Substitutions in a minibinder against a bacterial dinitrogenase iron-molybdenum cofactor biosynthesis domain-containing protein

The binder covered a surface of this protein made mostly of loops, with a short stretch of strand and the edge of a helix. Exposed phenylalanines lay there among arginines, a glutamate and the C-terminal residues of the chain shown, which may be one domain of a larger protein. All structures and binding effects were model predictions, and experiments might show something different.

Target sequence: MLLSNPPEIQALRFGRIVIDNVVYNRDVIIFPDRVLSNWRRRDGHNLALEDLVEVLEGNPETIILGQGVFGRMKVSGDVREWITERGIELIVFRTEGARKAYNELREQRRVIAALHLSC

Starting binder, 90 residues: SIEKDMSKALENPGDVKLLVKFVKKYGFPAEDAEALFLAFVQNAGGDDKLFDKYKKEFVKLALKGQKNPKYFKELEKLLKKAYKDIKKSQ

In the starting complex, the binder's first helix lay against target F14, V69, F70 and C119, and its second helix also reached F70. Its third helix ran past target F70, R94, E96 and R13. Each step altered the binder and was compared with the current lead, initially the starting design.

1. S7A left predicted binding essentially unchanged. Serine 7, in the first helix, only grazed target F14, and alanine did the same, suggesting that the hydroxyl contributed little. A hydrogen bond from binder E3 to target S118 disappeared without evident cost. The starting design remained the current lead.

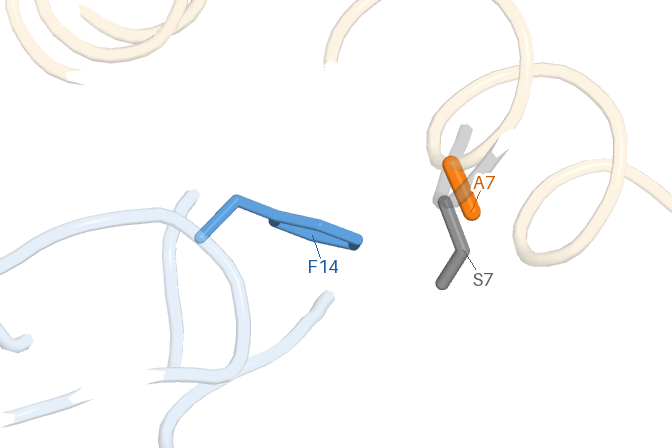
S7A beside target F14, with the old side chain in gray, the new one in orange and target residues in blue. Throughout, dashed lines are the polar contacts of just the one model drawn; the text follows the consensus of the predictions, so the two can differ.

2. S7I with L10T was predicted to impair binding. The variant could not be placed reliably on the target. In the current lead, binder L10 rested against target F14, which S7 scarcely reached. The shorter, more polar threonine may have covered that ring poorly, or isoleucine may have crowded it. Neither substitution was kept.

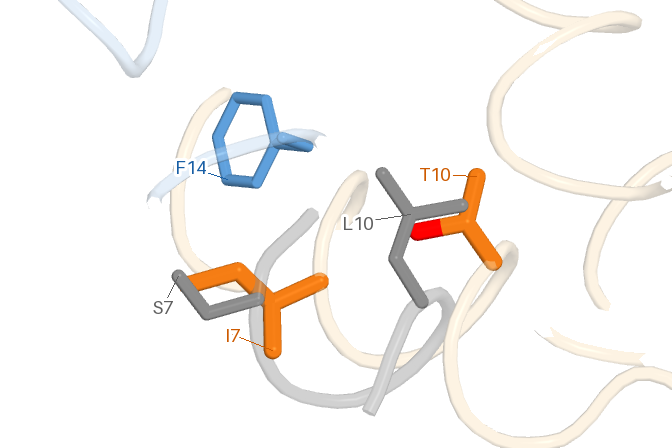
S7I and L10T, shown with target F14.

3. The pair D32I and Q42F was predicted to bind worse, and its position on the target was uncertain. Both sites lay in the third helix. Binder D32 had touched target F70 and formed a salt bridge with target R94, while the backbone of binder Q42 had hydrogen-bonded to target R13. Isoleucine could not pair with arginine, and phenylalanine added bulk in polar surroundings, but their effects could not be separated. Both were discarded.

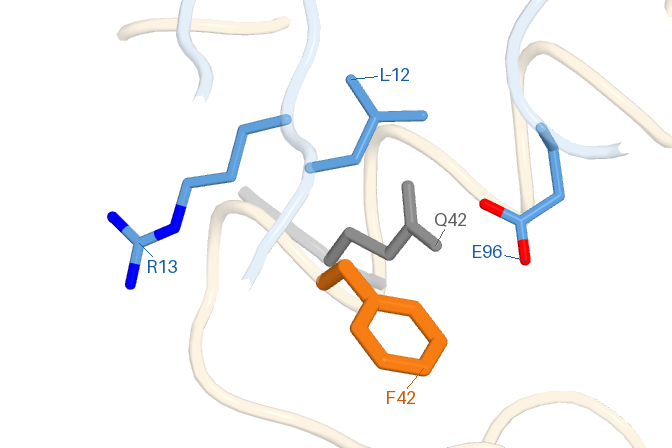
Q42F with target L12, R13 and E96, the variant being laid onto the earlier design's pose.

4. D32V alone was predicted to impair binding and was dropped. No dependable arrangement of the complex emerged. Valine might have suited the ring of target F70, but it lacked the carboxylate that had paired with target R94. That lost charge was a likely cause, although valine's weak preference for helices could also have contributed.

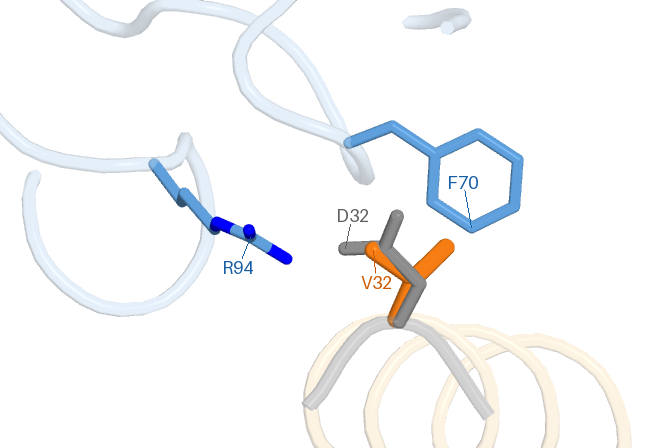
D32V with target F70 and R94, the variant being laid onto the earlier design's pose.

5. A variant carrying M6L and D32W was predicted to bind worse. Its binding mode was unresolved. Binder M6 had nestled among target F14, V69, F70 and C119, a site that a flexible methionine might fit more easily than a branched leucine. Tryptophan, however, again removed the partner of target R94, which could have explained the result by itself. The current lead stayed unchanged.

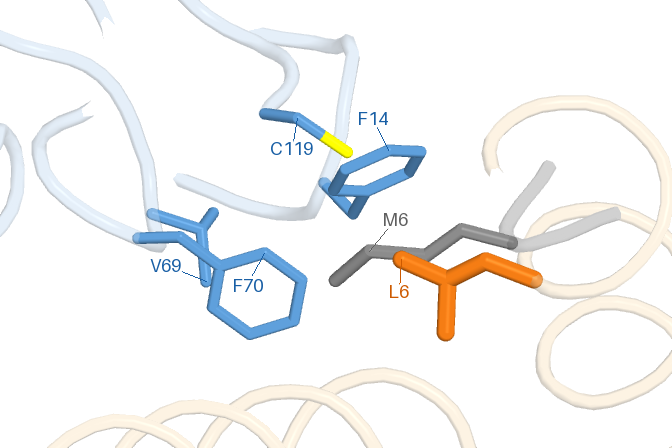
M6L among target F14, V69, F70 and C119.

6. Together, E31L and Q42E were predicted to impair binding, leaving no trustworthy placement. Binder E31 had lain along target R94 and formed a salt bridge that leucine could not make. Glutamate at position 42 brought a negative charge near target R13 but also near target E96, which might have repelled it. Either substitution could have been responsible, and neither was retained.

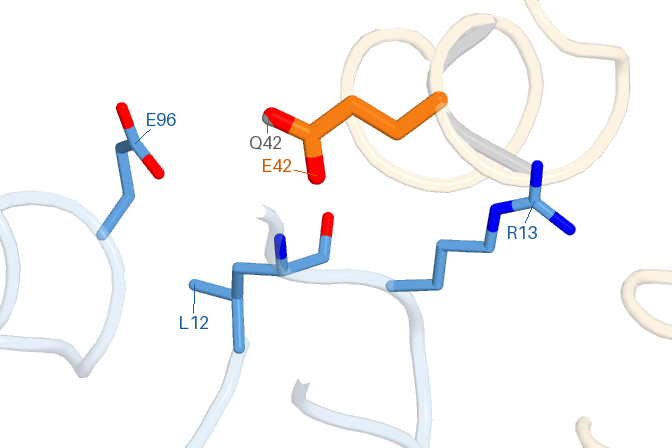
Q42E with target L12, R13 and E96, the variant being laid onto the earlier design's pose.

7. E31D was predicted to improve binding. The shorter acid gave up glutamate's packing and salt bridge with target R94, and its backbone hydrogen-bonded to that arginine instead. Binder A35 also came into contact with target V69. The third helix may therefore have settled more snugly, and the salt bridge from position 31 appeared dispensable. This variant became the current lead.

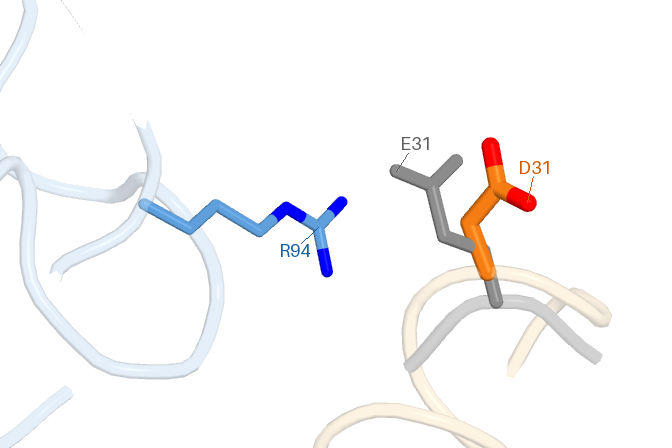
E31D beside target R94.

8. With E3Y and A35F, the design was predicted to bind far worse and had no well-defined position. Binder E3 had rested on target C119, and binder A35 on target V69. A phenyl ring probably needed more room than alanine's close approach allowed, while tyrosine replaced a charge with another large ring. Their separate contributions were unknown, and both were set aside.

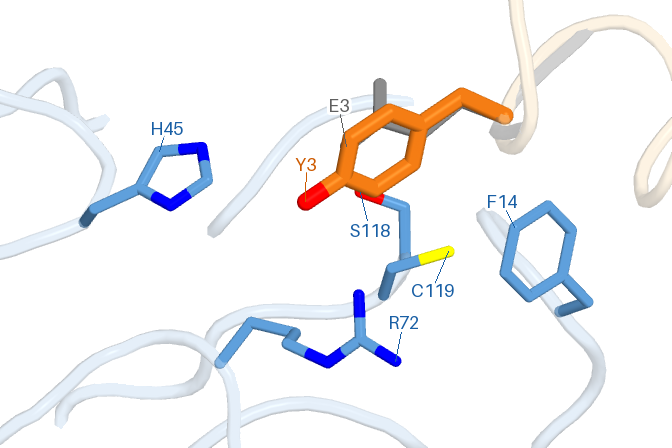
E3Y with target F14, H45, R72, S118 and C119, the variant being laid onto the earlier design's pose.

9. Q42W was predicted to impair binding severely, and no reliable complex was obtained. In the current lead, binder Q42 hydrogen-bonded to target E96 as well as reaching target R13 through its backbone. A bulky indole probably could not reproduce the polar contacts of the slender glutamine. Glutamine was kept.

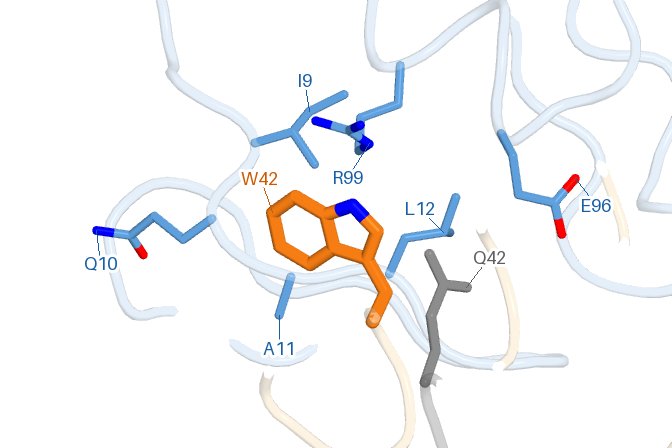
Q42W with target I9, Q10, A11, L12, E96 and R99.

10. The L36T variant was predicted to bind better. Leucine 36, in the third helix, had pressed against target F70, whereas threonine only brushed it. Binder I2 and A35 now met that ring, although binder M6 lost contact with target V69. The smaller side chain may have let F70 settle among a different set of neighbours. L36T joined E31D in the current lead.

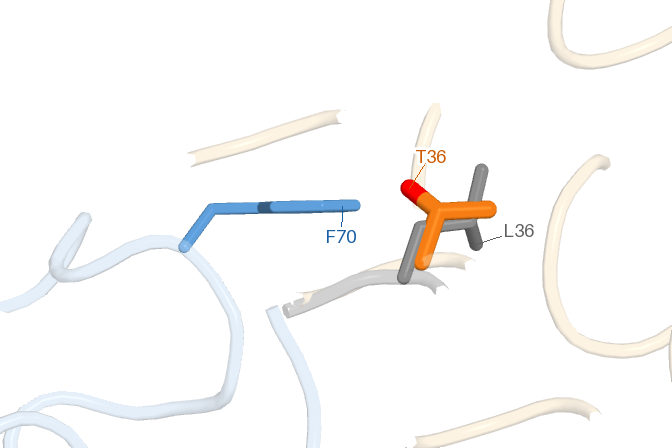
L36T beside target F70.

11. A35E was predicted to make binding much worse, with no secure placement of the binder. The methyl group of alanine 35 had sat against target V69 and F70. Glutamate presumably forced both length and charge into this close, nonpolar contact, a cost that nearby target R94 did not appear to offset. Alanine was retained.

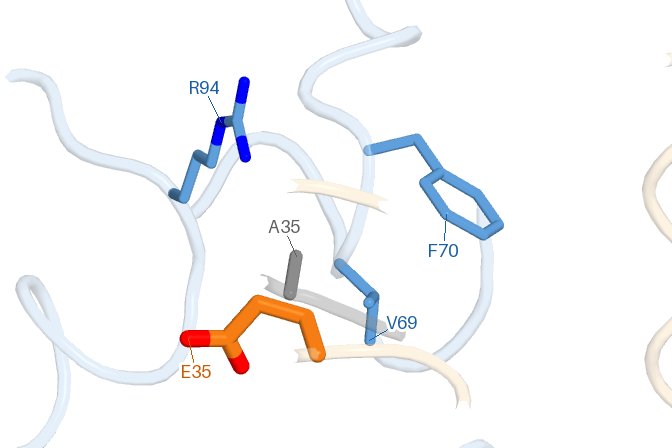
A35E with target V69, F70 and R94.

12. For L10K, far worse binding was predicted, and the pose was again uncertain. Leucine 10 had supplied a hydrophobic surface for target F14. Lysine, with an unbranched chain and a charged tip that favours water, was probably a poor cover for the ring. The substitution was not adopted.

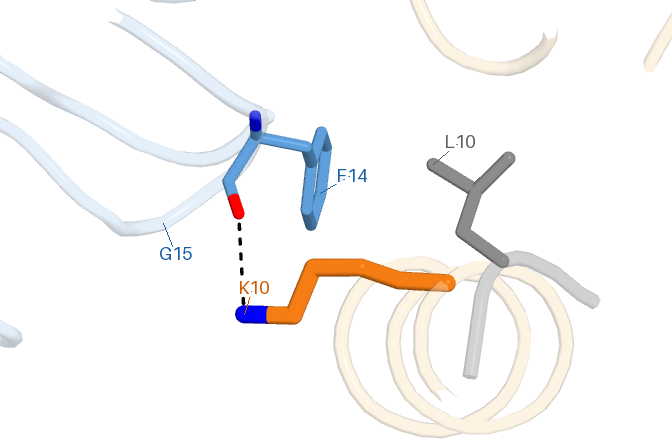
L10K with target F14 and G15.

13. D48W was predicted to impair binding greatly. Aspartate 48, in the fourth helix, had lain close to the like charge of target E96. Tryptophan removed that apparent repulsion but made only glancing contact with target E96 and R99. These contacts did not explain so large a loss, and the current lead kept its aspartate.

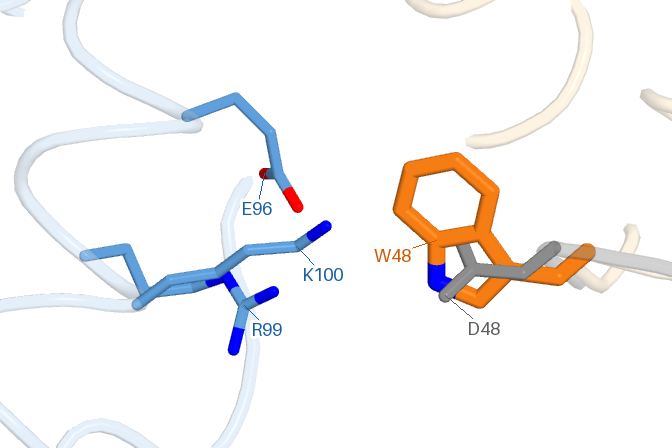
D48W with target E96, R99 and K100.

14. Combining E3D with F28K was predicted to improve binding. Binder E3 had hydrogen-bonded to target S118 and rested on target C119, while the shorter aspartate bonded to the C119 backbone. Binder F28, in a loop, had touched target F70, but lysine made no lasting contact. Elsewhere, binder I2 gained packing against target R72, binder M6 against target C119, and binder Q42 a hydrogen bond to the backbone of target L12. A better overall seating may have outweighed the lost aromatic contact, though neither substitution could be credited alone. Both entered the current lead.

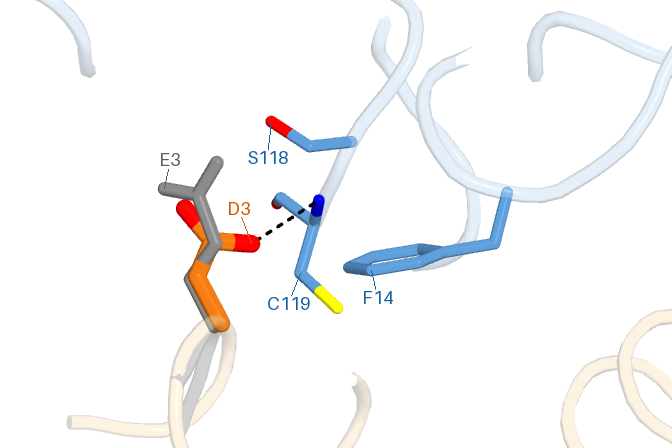
E3D with target F14, S118 and C119.

15. L10M with D32S was predicted to bind far worse. Methionine still lay on target F14 and serine on target F70, but the salt bridge to target R94 was gone. Binder Q42 also lost its bond to the target L12 backbone, while binder N43 gained contact with target R13. The missing charge was a plausible cause, in keeping with D32V, although a share for L10M could not be excluded. The pair was rejected.

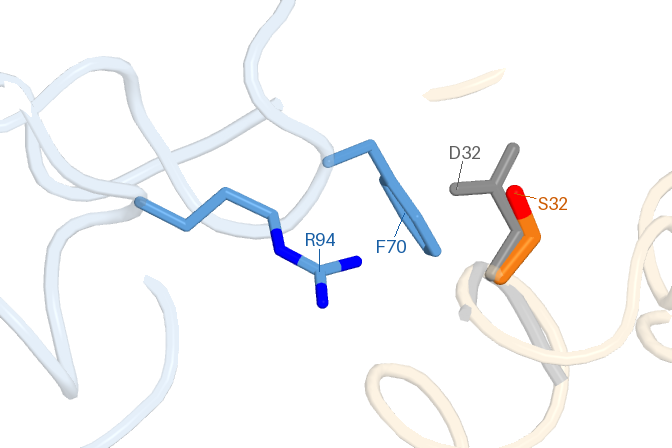
D32S with target F70 and R94.

16. F22W was predicted to impair binding sharply. Like the phenylalanine it replaced in the second helix, tryptophan lay against target F70. Binder T36 gained contact with that ring, but binder I2 lost it, and binder M6 parted from target C119. The larger side chain may have displaced the first helix, and it was not carried forward.

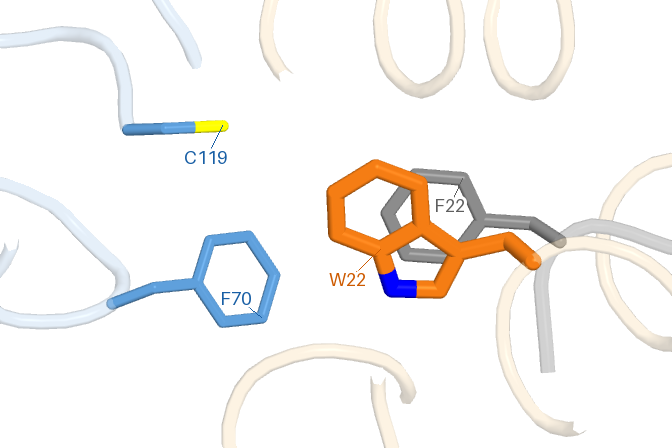
F22W with target F70 and C119.

17. The N43Y variant was predicted to bind much worse. Asparagine 43, in the third helix, had hardly reached target R13, whereas tyrosine lay against it and hydrogen-bonded to the backbone of target F14. Binder D3 also gained a bond to target S118. However, binder I2 lost target R72, M6 lost target C119, and Q42 lost its bond to target E96. Accommodating the ring may have shifted the binder at the expense of more useful contacts. Asparagine was kept.

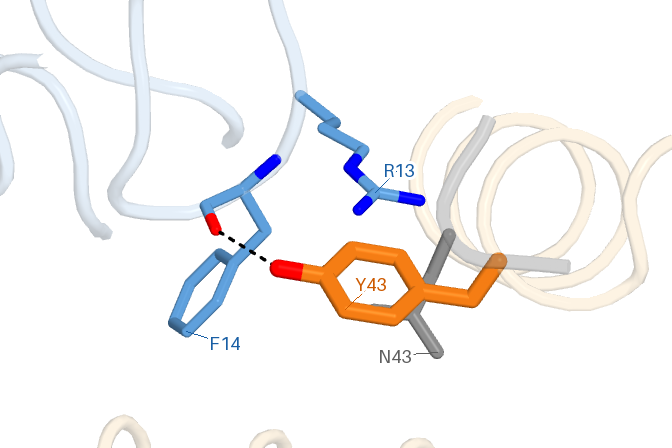
N43Y with target R13 and F14.

The best design overall came from step 14 and carried E3D, F28K, E31D and L36T. It was predicted to bind far better than the starting design, and its interface was modelled with confidence.

Final binder: SIDKDMSKALENPGDVKLLVKFVKKYGKPADDAEATFLAFVQNAGGDDKLFDKYKKEFVKLALKGQKNPKYFKELEKLLKKAYKDIKKSQ

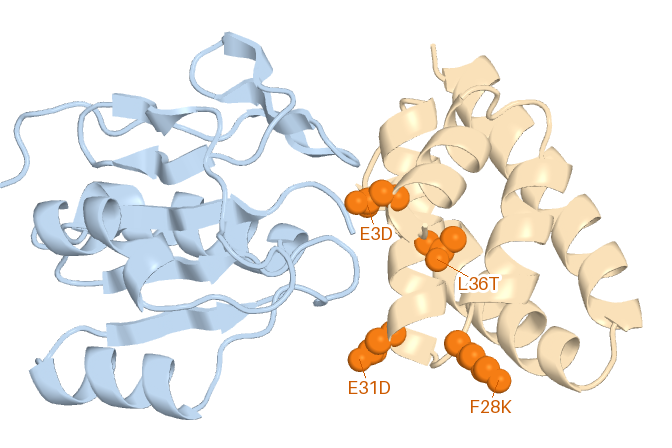
The whole final complex, with the target in pale blue, the binder in pale orange and the side chains that differ from the start as orange spheres.

For this target, the predictions favoured a closely fitted hydrophobic centre. Binder I2, M6 and F22 gathered around target F70, M6 and L10 covered target F14, and a small alanine at position 35 met target V69. Threonine was preferred to leucine at position 36, and an aromatic residue was not required at position 28.

Around that centre, the predictions favoured short acids and a polar amide. Binder D32 formed a salt bridge with target R94, and every variant lacking it fared worse. Binder D31 reached the same arginine through its backbone, D3 bonded to the target C119 backbone, and Q42 linked target L12, R13 and E96. The substitutions to avoid were a charge at position 10 or 35, an uncharged residue at 32, and large aromatic replacements at 22, 42, 43 or 48, even where these added local contacts or removed an apparent repulsion.